# Substitutions in a nanobody designed against a UPF0033 domain-containing protein

Target, a UPF0033 domain-containing protein from Alphaproteobacteria: MTENHSENTLDLSGLLCPLPVLKARKRLEGMAPGAILKVIATDPMSAIDMPHFCNEQGHELLDQQQHGPALIFRIRRS

Starting nanobody, numbered sequentially: EVQLVESGGGLVKPGGSLRLSCAASGFTSSNATDAWFRQAPGKEREFVSAILPDGTTGYADSVKGRFTISRDNAKNSLYLQMNSLRAEDTAVYYCARFELPREGGRIKQKAYWGQGTLVTVSS

Structure prediction before any mutation:
Amino acid sequence: MTENHSENTLDLSGLLCPLPVLKARKRLEGMAPGAILKVIATDPMSAIDMPHFCNEQGHELLDQQQHGPALIFRIRRS
Amino acid sequence: EVQLVESGGGLVKPGGSLRLSCAASGFTSSNATDAWFRQAPGKEREFVSAILPDGTTGYADSVKGRFTISRDNAKNSLYLQMNSLRAEDTAVYYCARFELPREGGRIKQKAYWGQGTLVTVSS
């Protein structure tokens, strides 16, 4: 399989619900299908609403990691 | 199958305290976020507090400094200590568990909800 993507990073540290999901949605709308977005968030609510957002919009949540206060999501644009 | 049962709700005067408990059974995953939500009559269910797998906690602004979430993994229990209660804290409180099982190279969130326990704050 040929993966034709570049990792884009969106740092949303310090932002609170609903802003991380809203900004991730906007960034993903401007990306090509199949491209991967790395999202960094520090609001614990993002552990709940970001996976939900991905499921509702049909994007693939490839990974969710926790590094100290940060949550790291990798999302493939559908 | 995961089942969640809340307890500890009741009637309390403003300024009082309550401790809610959530007993879990059927758990098969250790990589989960546990949370409390609440729903007042005629309002949408709202986030109260969460505890992440590594123990990091988060709170809604309206409860920060008054509520404390904690978890006892040995007892499979989640707690919410509620202090300095106000009339606006009146709601049905729900515990929830959010698991992130991997299906076909992607993560699909699975949510489990308890039945709720009523907290009434009234003079």

All structures and outcomes here reflect a prediction model's view of the interface, not laboratory measurements.

## 1. p.Asp54Gly and p.Phe98Trp

This variant ranks far worse than the starting nanobody. Originally, CDR2 Asp54 hydrogen-bonds to target Gln66, and CDR3 Phe98 rests against target Ile48. Glycine has no side chain to bond with and tryptophan needs more room, but the variant cannot be placed reliably, so the cause is unresolved.

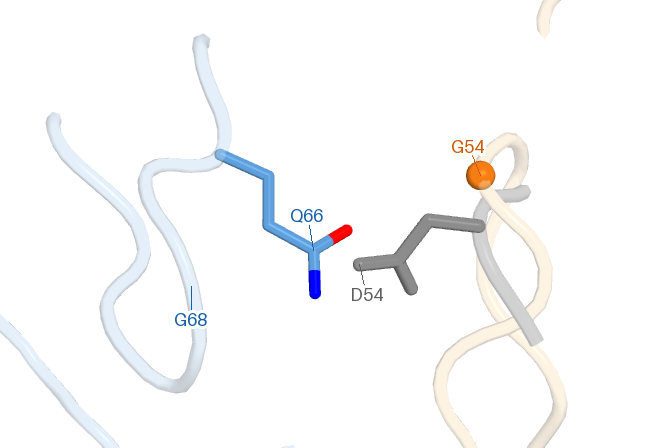
Binder p.Asp54Gly (old side chain gray, new orange) beside target Gln66 and Gly68 (blue). Each close-up shows one of several predicted models, with close polar atoms joined by dashes; some don't hold up in repeat predictions, and the text doesn't count them.

## 2. p.Leu52Ala and p.Arg102His

These substitutions are predicted to weaken binding greatly. CDR2 Leu52 contacts target Pro44, Ala47 and Leu71, while CDR3 Arg102 bonds to the target's Leu62 backbone and forms a salt bridge with its Asp63. Reduced nonpolar surface and positive charge could both matter, although the new pose is uncertain.

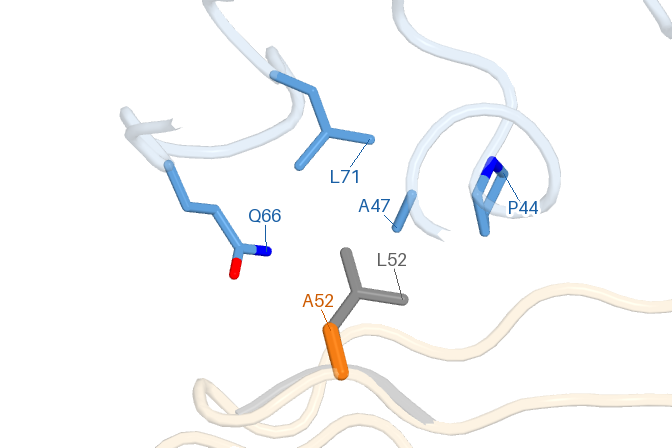
Binder p.Leu52Ala, overlaid on the earlier pose, near target Pro44, Ala47 and Leu71.

## 3. p.Leu52Val and p.Gly58Ser

The variant is far inferior by the score. Valine may fall short of the nonpolar patch that binder Leu52 reaches, and serine adds bulk where CDR2 Gly58 grazes target Pro44. No dependable complex emerges to test either idea.

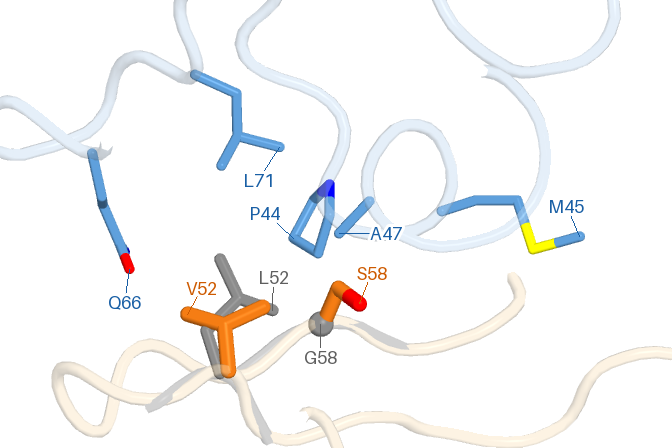
Binder p.Leu52Val and p.Gly58Ser, overlaid on the earlier pose, near target Pro44, Ala47 and Leu71.

## 4. p.Pro53Ser and p.Lys108Asn

This pair is expected to reduce affinity sharply. CDR2 Pro53 only brushes target Gln66, whereas CDR3 Lys108 hydrogen-bonds to target Asn55. Serine might loosen the loop and asparagine has less reach, but the resulting geometry is unresolved.

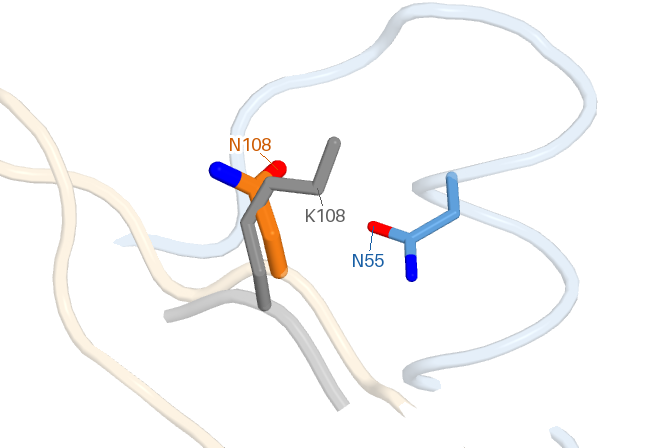
Binder p.Lys108Asn beside target Asn55.

## 5. p.Asp54Thr and p.Thr56Tyr

These CDR2 substitutions are predicted to be helpful, giving a new best design so far. Binder Thr54 preserves the hydrogen bond and packing with target Gln66. Binder position 56 trades its own bond to that glutamine for contact with target Gly68 and Pro69. A flat ring plausibly suits this loop, since glycine exposes backbone and proline offers a nonpolar face.

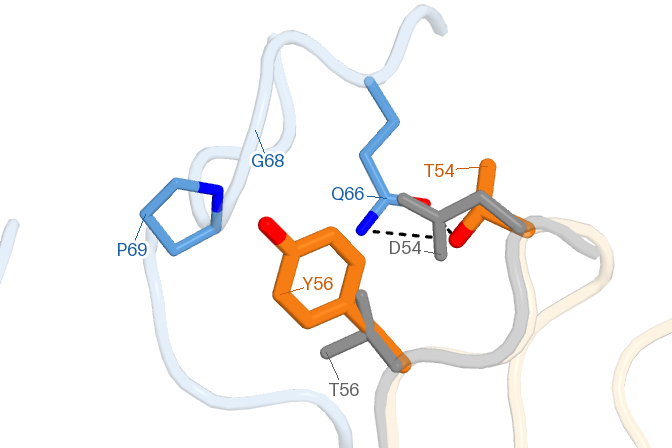
Binder p.Asp54Thr and p.Thr56Tyr with target Gln66, Gly68 and Pro69.

## 6. p.Leu52Phe and p.Tyr56Arg

Against the best design so far, this variant ranks far worse. Binder Phe52 touches target Pro44, Ala47 and Gln66 but loses Leu71. Binder Arg56 retains the loop contacts and bonds to the target's Gly68 backbone. Binder Thr33 and Thr54 lose packing while Phe47 gains some, suggesting an unfavorable shift in fit.

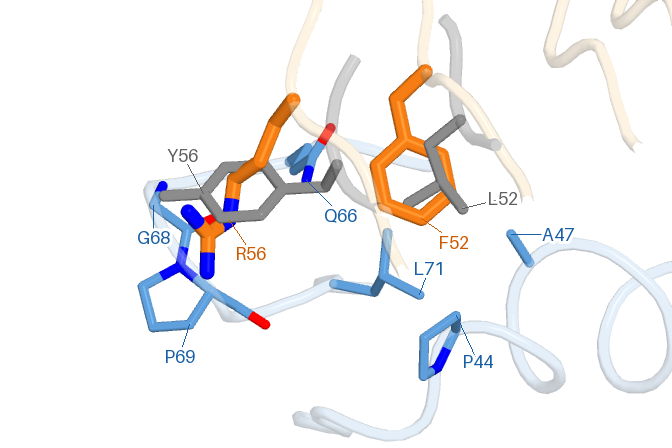
Binder p.Leu52Phe and p.Tyr56Arg near target Pro44, Gln66, Gly68 and Leu71.

## 7. p.Thr57Ile and p.Phe98Leu

The combination is predicted to be very harmful. CDR2 Thr57 scarcely meets target Pro44, while binder Phe98 lies against target Ile48. Leucine may cover that helical residue less well, but without a trustworthy pose neither substitution can be singled out.

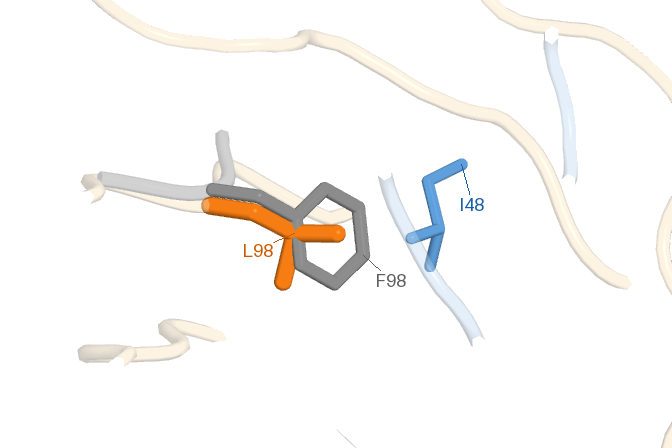
Binder p.Phe98Leu beside target Ile48.

## 8. p.Thr33Val and p.Tyr56Phe

Binding is predicted to weaken greatly. CDR1 position 33 still contacts target Ile48, and binder Phe56 keeps target Pro69 but loses Gly68. Farther away, CDR3 loses its polar links to target Leu61, Leu62 and Asp63. Each substitution removes a hydroxyl, but the local contacts do not explain that distant disruption.

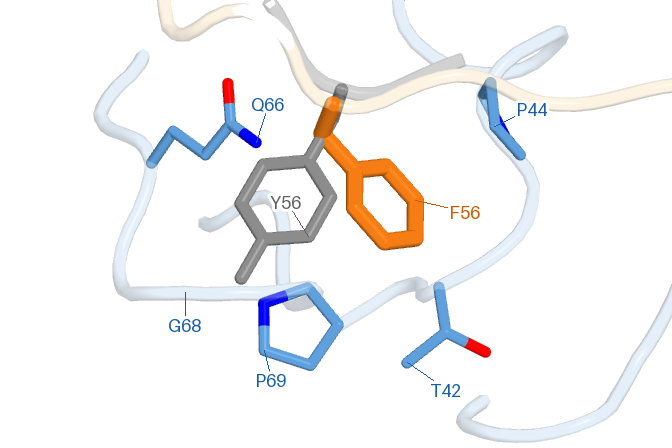
Binder p.Tyr56Phe near target Gly68 and Pro69.

## 9. p.Tyr56Trp and p.Ile107Met

This variant is superior by the score, and both substitutions carry forward. Binder Trp56 spans target Pro44 and Pro69, where tyrosine met Gly68 and Pro69. CDR3 Met107 keeps isoleucine's backbone hydrogen bond to target Leu61 and its packing against Leu61, Asp63 and Gln64. Binder Leu100 now also reaches target Leu61. The broader ring, the more flexible methionine or both may improve the fit.

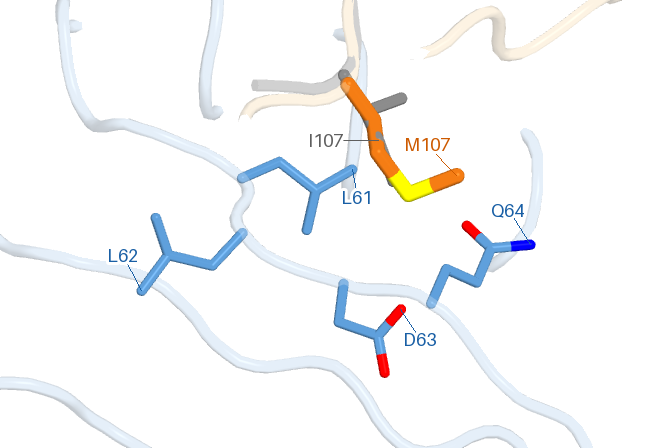
Binder p.Ile107Met along target Leu61, Leu62, Asp63 and Gln64.

## 10. p.Trp56Ser and p.Met107Thr

A large reduction in affinity is expected. Small polar side chains replace the binder's ring against target Pro44 and Pro69 and its methionine along the target's Leu61 strand. Lost packing is a reasonable inference, though the model finds no convincing arrangement.

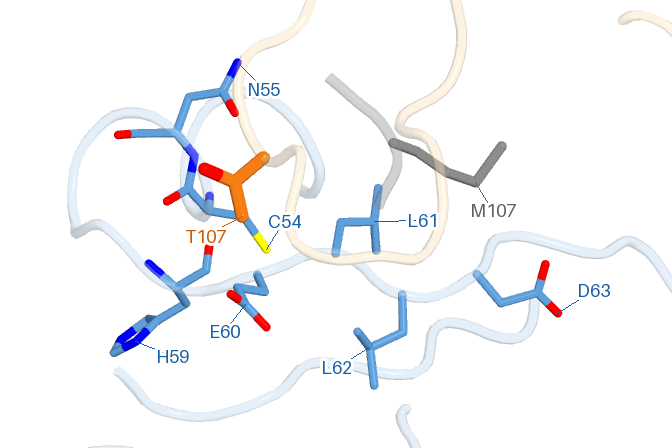
Binder p.Met107Thr, overlaid on the earlier pose, near target Leu61 and Asp63.

## 11. p.Trp56Pro and p.Gln109Thr

The pair ranks far worse. CDR3 Gln109 normally bonds to the target's Ile48 backbone and contacts its Pro51, a span threonine may be too short to cover. Proline removes the aromatic surface at binder position 56 and constrains the backbone. The new contacts cannot be assigned reliably.

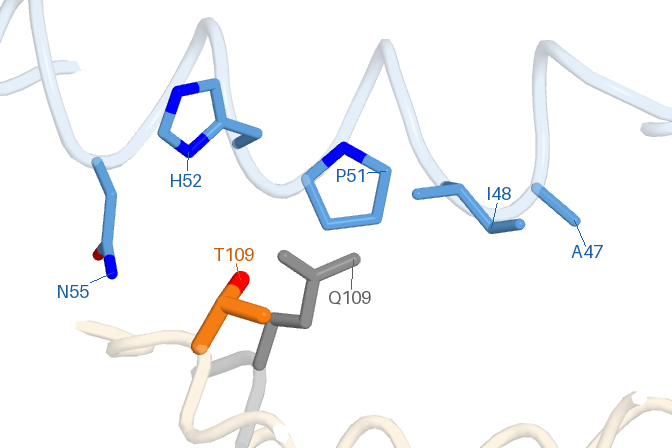
Binder p.Gln109Thr near target Ile48 and Pro51.

## 12. p.Thr54Gly and p.Arg106Ser

These substitutions are predicted to be harmless, ranking about level, and are not retained. Binder position 54 loses its hold on target Gln66. CDR3 position 106 still touches target Glu60 but loses its salt bridge there. Neither polar interaction therefore appears essential in this background.

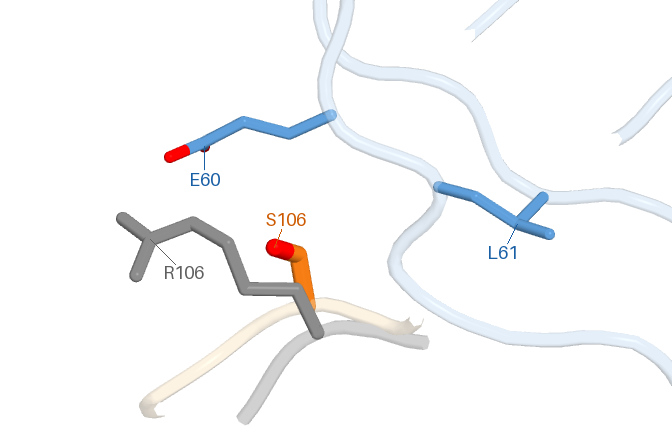
Binder p.Arg106Ser beside target Glu60 and Leu61.

## 13. p.Gly58Lys and p.Leu100Ile

By the score, this variant is markedly inferior. Binder Lys58 gains a salt bridge to target Asp43 and contact with Pro44. CDR3 Ile100 keeps target Pro51 but loses Leu61 and Gln64. Leucine's shape may bridge helix and strand better, although the added bulk at binder position 58 could also be costly.

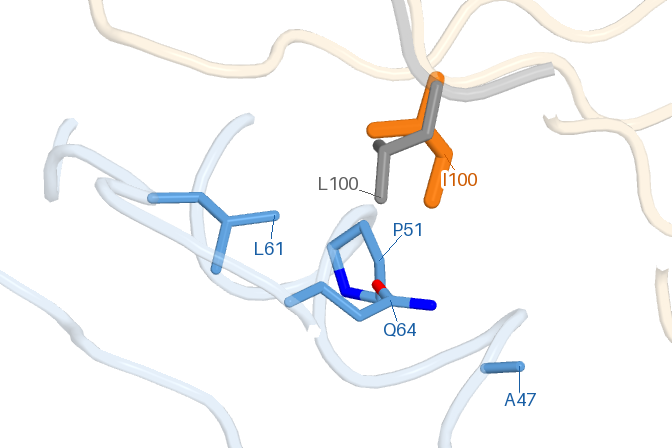
Binder p.Leu100Ile near target Pro51, Leu61 and Gln64.

## 14. p.Leu52Phe and p.Arg102Glu

Together these are predicted to weaken binding substantially. Binder Phe52 keeps leucine's partners and adds target Gln66, while binder Phe47 gains and Thr33 loses contact with target Ile48. Binder Glu102 forfeits arginine's links to target Leu62 and Asp63. Repulsion from that aspartate is plausible, as is crowding by the new ring.

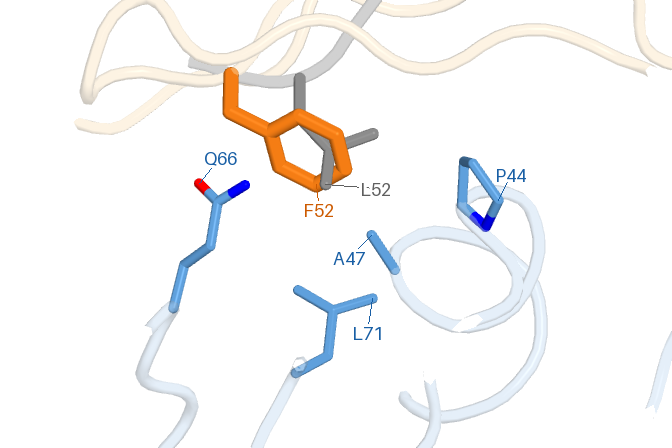
Binder p.Leu52Phe among target Pro44, Ala47, Gln66 and Leu71.

## 15. p.Trp56Thr and p.Gln109Trp

The variant is predicted to be strongly harmful. Threonine offers less surface to target Pro44 and Pro69, and tryptophan may not reproduce glutamine's bond to the target's Ile48 backbone. Both explanations are tentative because the binder's placement is uncertain.

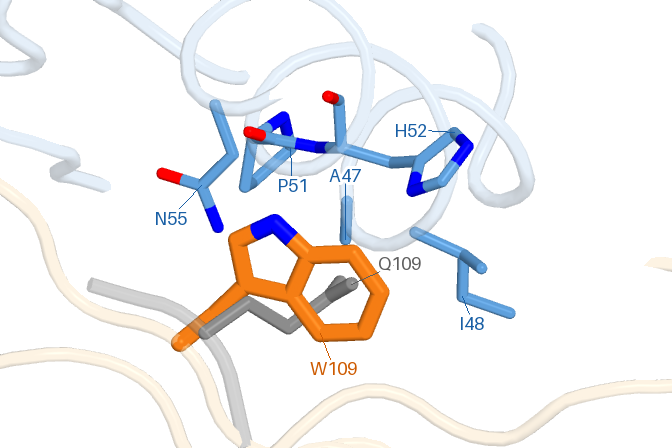
Binder p.Gln109Trp, overlaid on the earlier pose, near target Ile48, Pro51 and His52.

## 16. p.Trp56Gln and p.Arg106Thr

This combination ranks far worse, with no reliable pose. Binder Arg106 pairs with target Glu60, but losing that salt bridge is tolerated in variant 12. Suspicion thus leans toward removal of the binder's Trp56 ring, without isolating it.

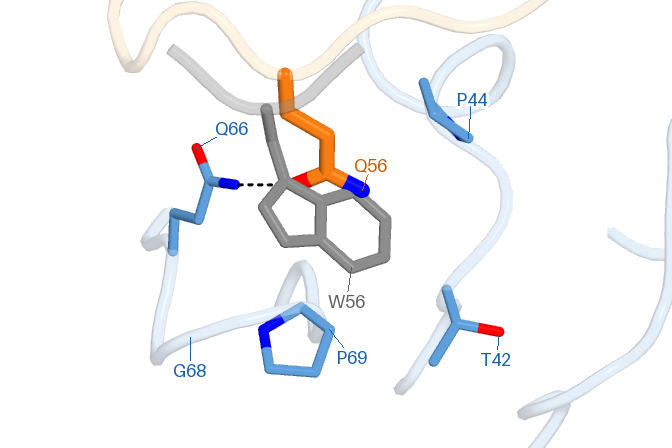
Binder p.Trp56Gln near target Pro44, Gly68 and Pro69.

## 17. p.Leu52Thr and p.Gly58Ala

These substitutions are expected to reduce affinity. Binder Thr52 keeps target Pro44 and gains a hydrogen bond to Gln66, but gives up Ala47 and Leu71. Binder Ala58 and Thr33 pick up target Pro44 and Ala47, respectively. These gains may not compensate for leucine's nonpolar packing.

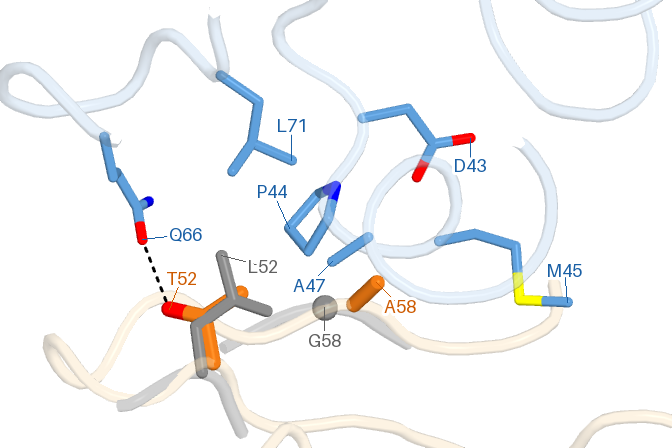
Binder p.Leu52Thr and p.Gly58Ala near target Pro44, Ala47, Gln66 and Leu71.

## 18. p.Arg106Lys and p.Lys110Tyr

This CDR3 pair is predicted to strengthen binding and joins the best design so far. Binder Lys106 maintains arginine's packing and salt bridge with target Glu60. Binder position 110 makes no consistent target contact before or after, so the contacts leave the gain unexplained.

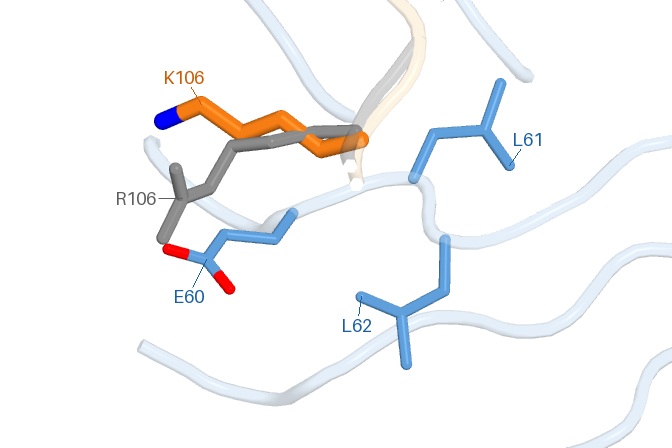
Binder p.Arg106Lys beside target Glu60, Leu61 and Leu62.

## 19. p.Leu100Met and p.Gln109Trp

The variant ranks worse and is set aside. Binder Trp109 lies against target Pro51, His52 and Asn55 but lacks the bond to the Ile48 backbone. Binder Met100 loses target Leu61, binder Met107 loses its backbone bond to that residue, and packing against target Glu60 and Asp63 diminishes. Added helix contact may come at the strand's expense.

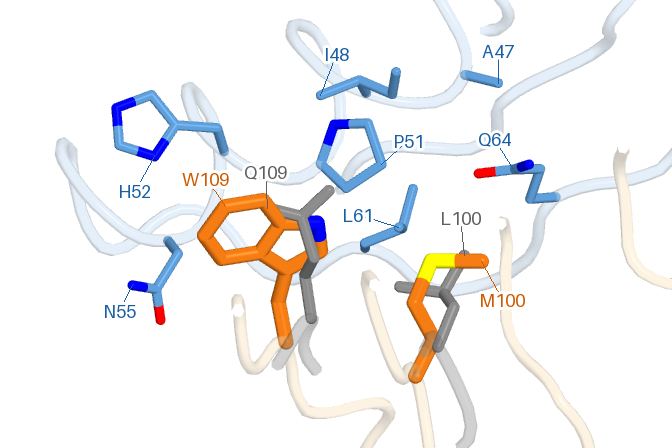
Binder p.Leu100Met and p.Gln109Trp near target Pro51, His52, Asn55 and Leu61.

## Final design and target preferences

The overall best design carries p.Asp54Thr, p.Thr56Trp, p.Arg106Lys, p.Ile107Met and p.Lys110Tyr. It ranks far better than the start, and its interface is confidently predicted.

Final sequence: EVQLVESGGGLVKPGGSLRLSCAASGFTSSNATDAWFRQAPGKEREFVSAILPTGWTGYADSVKGRFTISRDNAKNSLYLQMNSLRAEDTAVYYCARFELPREGGKMKQYAYWGQGTLVTVSS

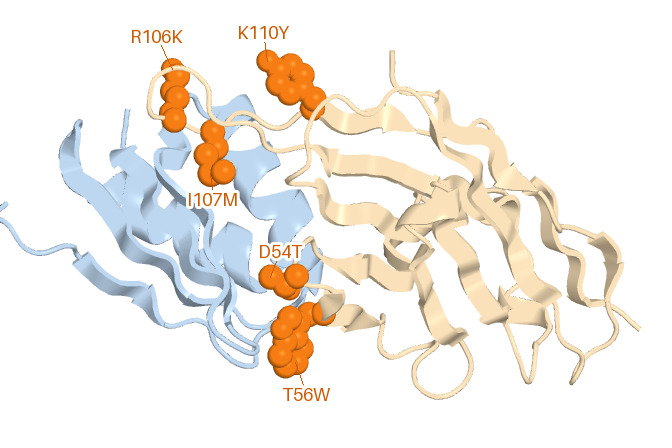
The final complex, with target pale blue, binder pale orange and side chains that differ from the start as orange spheres.

The predictions favor largely nonpolar coverage of the target helix. Binder Thr33, Phe37 and Phe98 surround target Ile48, and framework Phe37 and Phe47 meet target Met45. Leucines at binder positions 52 and 100 link that helix to the strands. Binder position 56 appears to prefer tryptophan or tyrosine near the target's Gly68 loop, though its exact partners vary and are target Gln66 and Gly68 in the final model.

In CDR3, the favored pattern is positive Arg102 beside target Asp63, nonpolar Met107 with its backbone bonded to target Leu61, and polar Gln109 reaching the target's Ile48 backbone. The polar contacts of binder positions 54 and 106 seem more dispensable.

Because substitutions come in pairs, these preferences remain inferences. The predictions argue against replacing binder Leu52, Phe98, Leu100, Arg102 or Gln109, enlarging Gly58, or putting a nonaromatic residue at position 56, even when new contacts result.